# Side-chain swaps in an antibody against UPF0235 protein A2X99_01575

An aspartate, set in a helix among hydrophobic neighbors, was the landmark of this site on UPF0235 protein A2X99_01575, from unclassified Deltaproteobacteria. A further helix and nearby loops completed the surface, and the binder was an antibody Fv. All structures and outcomes described here were computed, with effects on binding inferred from models of the complex and not from experiment.

Target sequence, possibly one domain of the protein: MNRKSSSSSQNNPLPFIEETPKGVFIRVRLQPRSSKNAVEGVQENSLKIKLTAPPVEGEANRALIEFLSDILGIRKTALSIDSGTKSREKRVKVEGLGVKDIAQRLSVALNLD

Starting Fv: VH: EVQLQESGPGLVQPSQSLSITCTVSGFSLSDFWTHWVRQSPGKGLEWLGVIFSRGKTAYNAAFISRLSISKDNSKSQVFFKMNSLQTNDTAIYFCVRLDTEGFVLDYWGQGTLVTVSA VL: DVLMTQTPLSLPVSLGDQASISCRSSQTNPLLKLINPNEWYLQKPGQSPKLLIYKASNRASGVPDRFSGSGSGTDFTLKISRVEAADLGVYYCFQSLLNLQTFGGGTKLEIK

Predicted complex (target, then binder):
């Protein structure tokens, strides 16, 4: 029953970012084999990300980490897939940035071509 | 000593392209983002775009159709190209470092004046 | 399109006075209050802008504590508690959210 932030939308207007005692996480929904790498938007509490990478095991995961590393301005080793390694719905742990930092950096990246 | 220096053509005729080179020192382009900002009497300061540490770019929507930013990390240079210049593109053009730790525009070049005149 | 309204356009002061500059954004995005991406810059004659305040209230390195920022979201303010000659120049507010990174029109702080 530990959902203290989920029903209070004004306290967490970024539903795809979770701050927990174990760290900060981004929920992602991947769309591989797209025409470009881009953040498409927010859907159903997940950040929707298009990747050109094929839906081959490991390729999409590697491409996701590279893309997030680039748009967040942090090292790839600060990012890891916490769950959903074989799913297009993934949970990515982010080290070294808080919720507000992630939100600000993503706001710039939403205009990637 | 962190420094950025823009080098541009000075004078450009309408409809021509503008190319500016930003040469940086005291830091690595692979660790920082570089922004472009211009300043004109009519519109003041305008943000134009950014190139990320790994070479991805994002642009102001008003400029995206005619603006391209690229870089060469080994030469410590960032390249700005804008097509189809008009007289209202006359401005001082700045390259600006984004400090990824504080996420702020902390070092600005001196700027280079570009005049668009027939 | 985002409109950044900065007031006043000119602020004549005597040395030692308190100065206050306001900025208002037409931005409606609800993330604005959470991120609070509001900054202040000072541009002295012949120089490039220099960061004073970020995230509305945090002073940049080396900025004296007579500069303070307040407010959040669409309305934010810069105050200078005791103006010195080195503080004269043009102050710009700045807001960065999405691709709508917008500067205010500037406030010239000058001796009356």

Residues were numbered sequentially along each chain, without an antibody numbering scheme. At the start, heavy-chain CDR-H2 faced the aspartate, target D70, and its neighbor I71. CDR-H3 and the light-chain loops lay along the target helix spanning K100 to L110, with CDR-L1 also reaching target P13 and L14. Each variant was made from and compared with the best design so far, called the template.

Variant 1. Light-chain L31E/I35P was a poorer predicted binder, and the starting design remained the template. In CDR-L1, L31 had rested against target P13 and L14, and I35 against target A103 and Q104. The variant could not be placed reliably on the target, so its contacts were unknown. Glutamate is costly to bury against nonpolar groups, and proline restricts the backbone while offering less reach than isoleucine. Either swap could have been responsible.

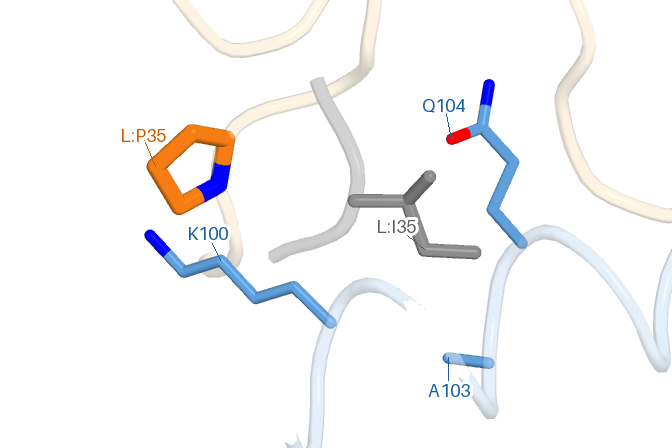
Light-chain I35P, laid onto the template's pose near target K100, A103 and Q104, with the old side chain in gray, the new one in orange and target residues in blue. Throughout, dashed lines are the polar contacts of just the one model drawn; some don't hold up in repeat predictions, and the text doesn't count them.

Variant 2. The pairing of heavy-chain T100Y with light-chain L34Y was predicted to diminish binding and was set aside. Heavy-chain T100, in CDR-H3, had hydrogen-bonded through its backbone to target R105, while light-chain L34, in CDR-L1, had lain against target P13, L14 and K100. No dependable model of the new complex emerged. A bulky tyrosine may have crowded either position, but the effects could not be separated.

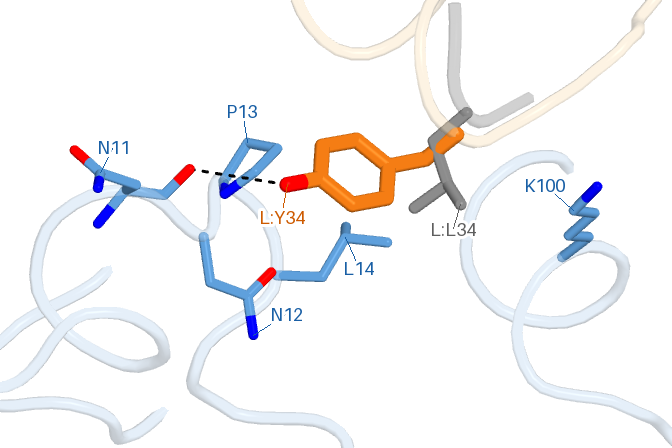
Light-chain L34Y beside target N11, N12, P13, L14 and K100.

Variant 3. With heavy-chain S53R/R54S, predicted binding was improved, and this variant became the template. In CDR-H2, S53 had only grazed target D70. The longer R53 hydrogen-bonded to the side chain of target S69 and the backbone of target S69 and I74, and lay against target G73. Next door, R54 had contacted target D70 but sat close to the like charge of target K76. S54 kept the packing and the hydrogen bond from its backbone to D70, added one from its hydroxyl, and removed that charge pairing. Heavy-chain T57 also gained a backbone-to-backbone hydrogen bond with target D113. Moving the arginine along by one position probably traded repulsion for hydrogen bonds, although neither swap was tested alone.

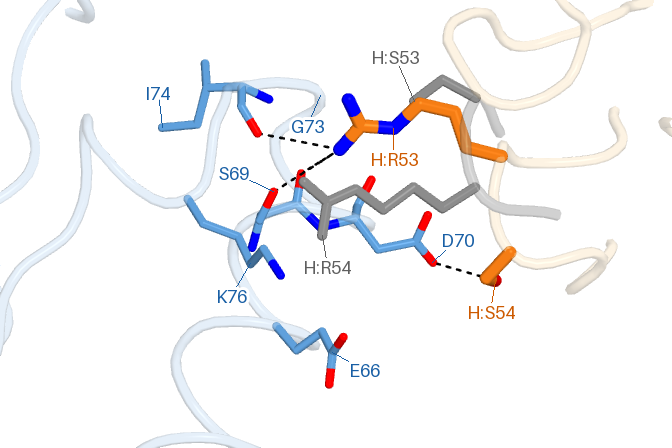
Heavy-chain S53R/R54S with target E66, S69, D70, G73, I74 and K76.

Variant 4. Heavy-chain K56R was predicted to boost binding and was carried forward. The CDR-H2 lysine had made only glancing contact with target N37, F67, D70 and L112. Arginine formed a salt bridge with D70 and settled against F67 and L112. Since both residues are positive, the gain likely came from geometry: the broad, flat guanidinium group can engage a carboxylate while the side chain lies along a hydrophobic surface.

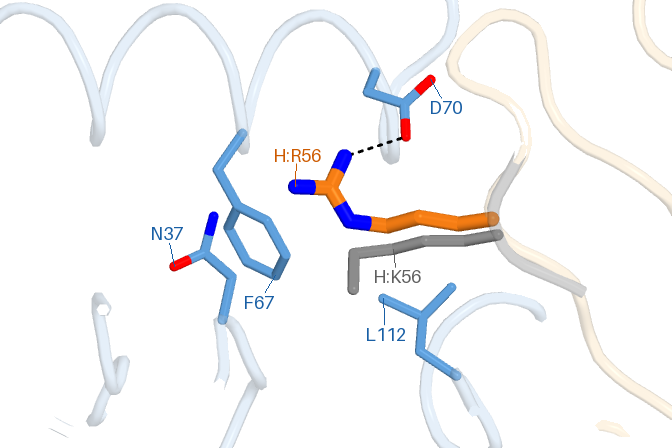
Heavy-chain K56R among target N37, F67, D70 and L112.

Variant 5. Light-chain S96N gave a better predicted binder, which took over as the template. This CDR-L3 serine had brushed target Q104, S107 and V108, whereas N96 hydrogen-bonded to Q104 through its backbone. The Fv also shifted on the target. Heavy-chain F52 came against target D70, light-chain Q27 against target L112, and light-chain L31 against target L110. In exchange, heavy-chain E101 lost a backbone hydrogen bond to target R105, and heavy-chain F103 left target V108. Because the new bond did not use the asparagine side chain, the benefit may have been indirect, arising from how the loop and the whole Fv were seated.

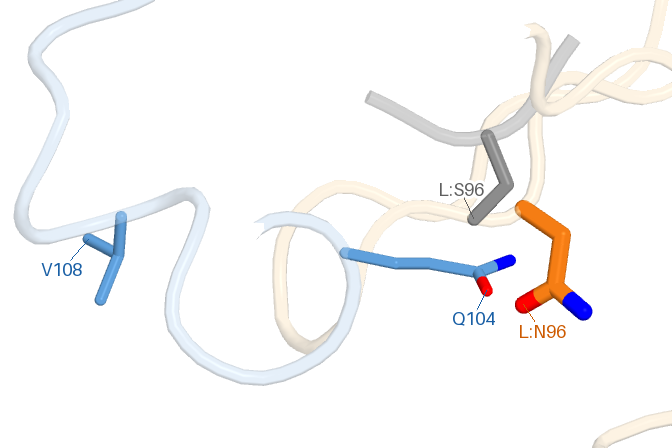
Light-chain S96N next to target Q104 and V108.

Variant 6. Heavy-chain F103E was predicted to be very harmful and was discarded. The CDR-H3 phenylalanine had lain across target Q104 and R105, and with glutamate the complex had no reliable predicted arrangement. An acid might seem a natural partner for R105, but arginine and glutamine also offer methylene groups and flat ends on which a ring can rest. Losing that cover, and adding a negative charge in the vicinity of target D101, plausibly outweighed any attraction.

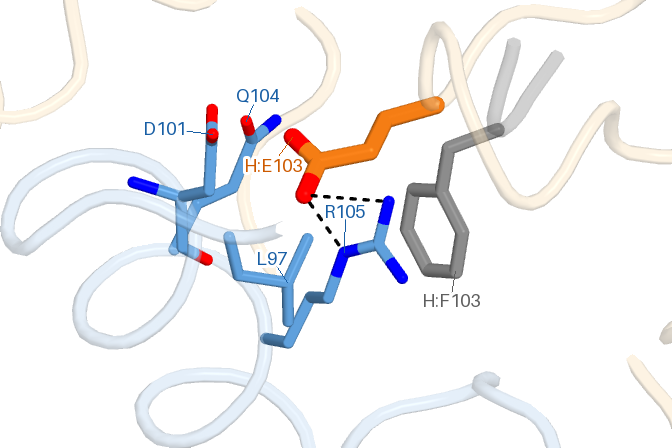
Heavy-chain F103E with target L97, D101, Q104 and R105.

Variant 7. Heavy-chain F52Y/A58L was predicted to be helpful, and both CDR-H2 swaps entered the template. F52 had packed against target D70 alone, while Y52 covered both D70 and I71. Light-chain N99 also gained contact with target V108. Position 58 had no persistent contact with the target as either alanine or leucine. The wider coverage by tyrosine was the more visible explanation, but an indirect contribution from leucine could not be excluded.

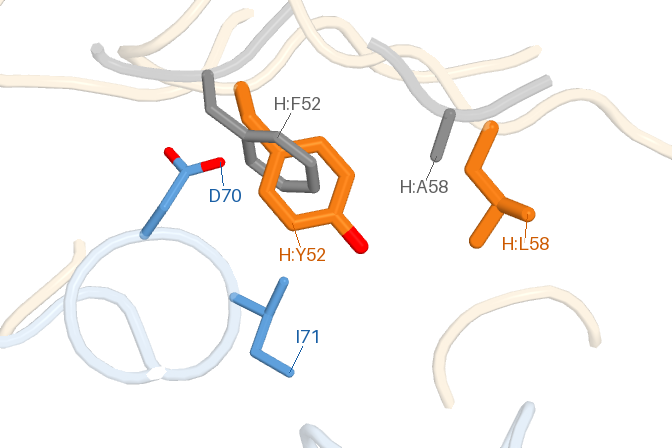
Heavy-chain F52Y/A58L, shown with target D70 and I71.

Variant 8. After light-chain L31I, predicted binding was essentially unchanged, so the template kept its leucine. L31 had nestled among target P13, L14, L110 and L112, and isoleucine retained all of these except L110. This nonpolar patch apparently accepted a differently branched side chain of the same size.

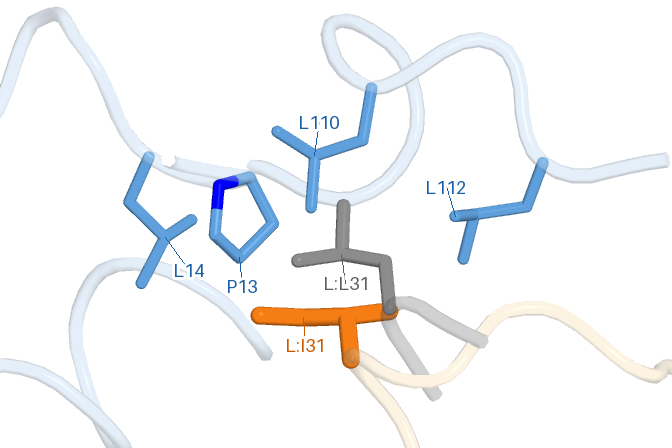
Light-chain L31I beside target P13, L14, L110 and L112.

Variant 9. Heavy-chain G102D was predicted to be harmless but offered no clear gain, and it was not adopted. Neither glycine nor aspartate at this CDR-H3 position held a lasting contact with the target. Light-chain Q27 picked up contact with target D113, to no evident effect. An acid was thus tolerated right beside heavy-chain F103, probably because it stayed out of the interface.

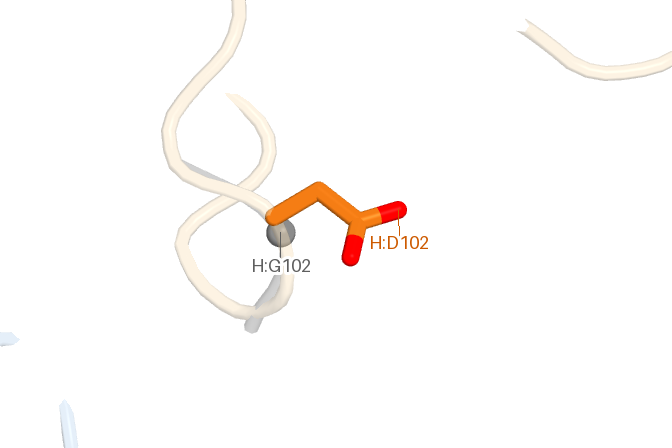
Heavy-chain G102D, with no target residue near enough to be drawn.

Variant 10. Light-chain L97F left predicted binding about level, and the template stood. The CDR-L3 leucine had leaned on target Q104, whereas phenylalanine leaned on target S107, about a helical turn away. Light-chain N29 meanwhile lost contact with target L112. The larger ring seemed to relocate the packing without adding to it.

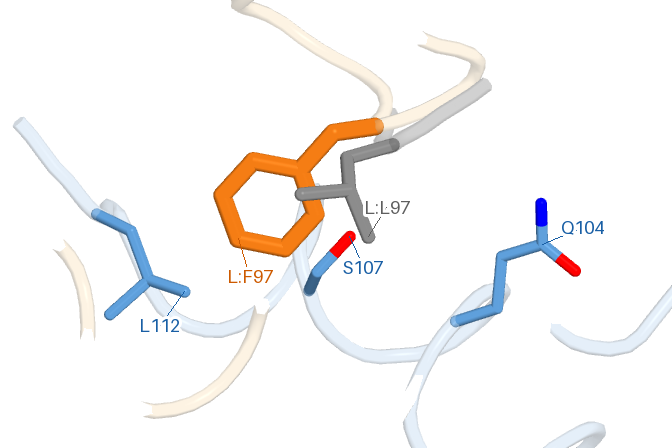
Light-chain L97F with target Q104, S107 and L112.

Variant 11. Light-chain L97I was neither a better nor a poorer predicted binder to any clear degree, and leucine was again retained. Isoleucine only skimmed target Q104 and S107, giving up the closer fit of leucine against Q104. Together with the phenylalanine result, this suggested that the exact packing of this side chain mattered little.

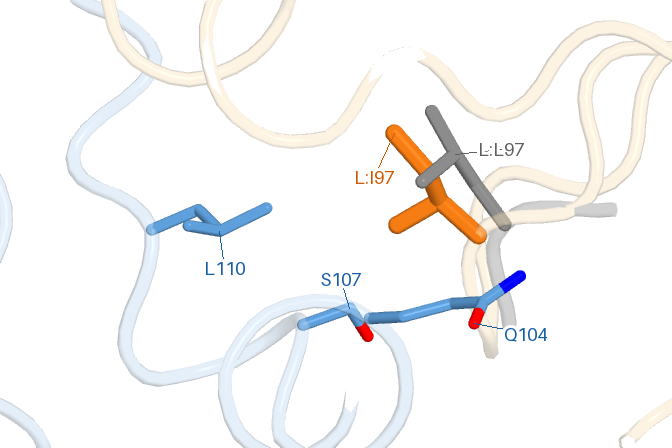
Light-chain L97I near target Q104, S107 and L110.

Variant 12. With heavy-chain Y52H/R56D, predicted binding was sharply reduced, and the pair was rejected. The smaller, more polar H52 scarcely reached target D70 and I71, which tyrosine had covered. In the template, R56 had formed a salt bridge with target D70, lain against target F67 and hydrogen-bonded to the backbone of target N37. D56 lost these interactions and put a negative charge near D70. Heavy-chain W33 also lost contact with target G73. Turning attraction into repulsion was a likely cause, though its share could not be separated from that of the histidine.

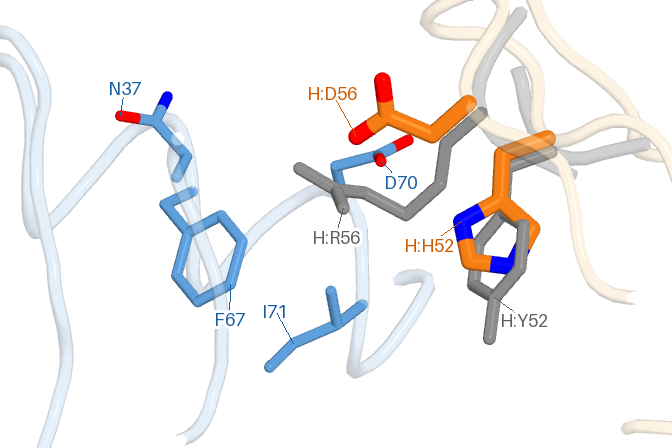
Heavy-chain Y52H/R56D with target N37, F67, D70 and I71.

Variant 13. Heavy-chain Y52S was a much poorer predicted binder, and tyrosine stayed in the template. Serine hydrogen-bonded to target D70 but gave up the packing against D70 and I71, and heavy-chain R56 lost its contact with target F67. This single swap suggested that a large ring at position 52 both covered the helix and supported the nearby arginine. A new hydrogen bond did not make up for its removal.

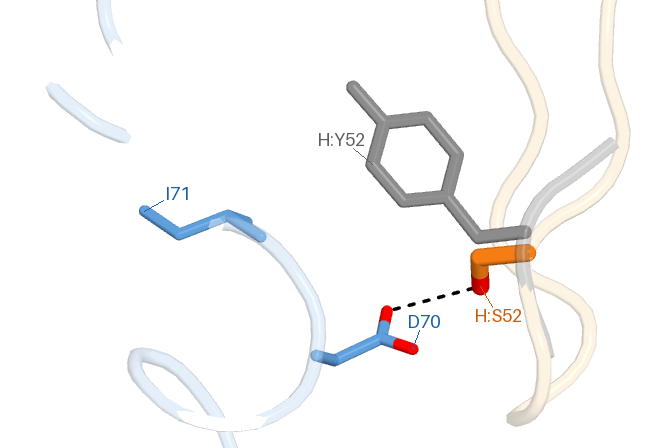
Heavy-chain Y52S opposite target D70 and I71.

Variant 14. Light-chain L34P was predicted to be neutral and was not taken up. In this template, L34 made only marginal contact with target K100, while P34 hydrogen-bonded to it through the backbone. Other CDR-L1 contacts were redistributed: light-chain N29 hydrogen-bonded to the backbone of target L110, and light-chain L32 met target S107 and L110. However, light-chain N29 lost target L112, and light-chain L31 lost target L14 and L112. The gains and losses appeared to cancel.

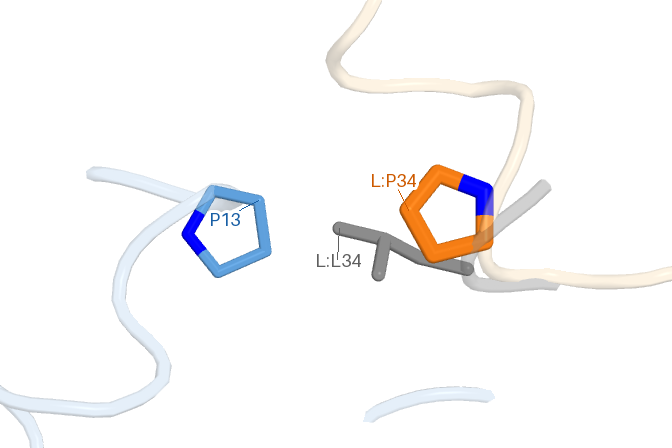
Light-chain L34P with target P13.

The best design overall was variant 7, which carried heavy-chain F52Y/S53R/R54S/K56R/A58L and light-chain S96N. It was a far better predicted binder than the starting Fv, and its interface was modelled with confidence.

Final Fv: VH: EVQLQESGPGLVQPSQSLSITCTVSGFSLSDFWTHWVRQSPGKGLEWLGVIYRSGRTLYNAAFISRLSISKDNSKSQVFFKMNSLQTNDTAIYFCVRLDTEGFVLDYWGQGTLVTVSA VL: DVLMTQTPLSLPVSLGDQASISCRSSQTNPLLKLINPNEWYLQKPGQSPKLLIYKASNRASGVPDRFSGSGSGTDFTLKISRVEAADLGVYYCFQNLLNLQTFGGGTKLEIK

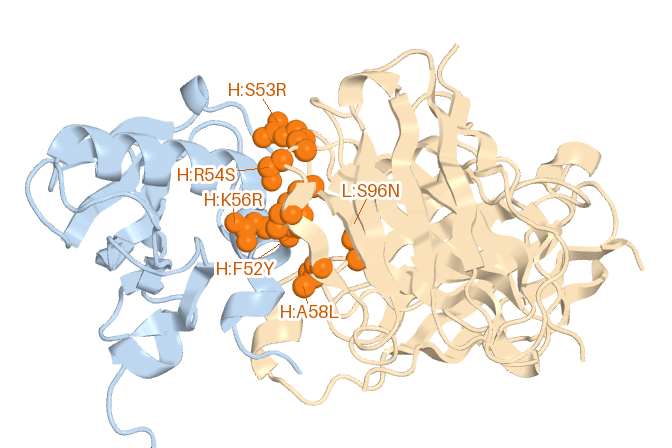
The whole final complex, with the target in pale blue, the binder in pale orange and side chains that differ from the start as orange spheres.

Against this target, the predictions favored a CDR-H2 built around target D70. That meant a large aromatic at heavy-chain 52 to cover target D70 and I71, and arginine at heavy-chain 56 to pair with D70 beside target F67. Arginine at heavy-chain 53, reaching the target backbone, was favored in combination with serine at 54. Along the other target helix, the predictions favored phenylalanine at heavy-chain 103 over target Q104 and R105, and asparagine at light-chain 96. The best model also kept heavy-chain W33 on target I71 and G73, nonpolar light-chain residues 31 and 35 on nonpolar target surface, and a salt bridge from light-chain K55 to target D101. Heavy-chain 102 and light-chain 97 allowed some latitude.

The predictions argued most directly against a small polar residue at heavy-chain 52 and an acid at heavy-chain 103. With less certainty, since those swaps came in pairs, they also disfavored an acid at heavy-chain 56 or light-chain 31, and a positive charge at heavy-chain 54 beside target K76.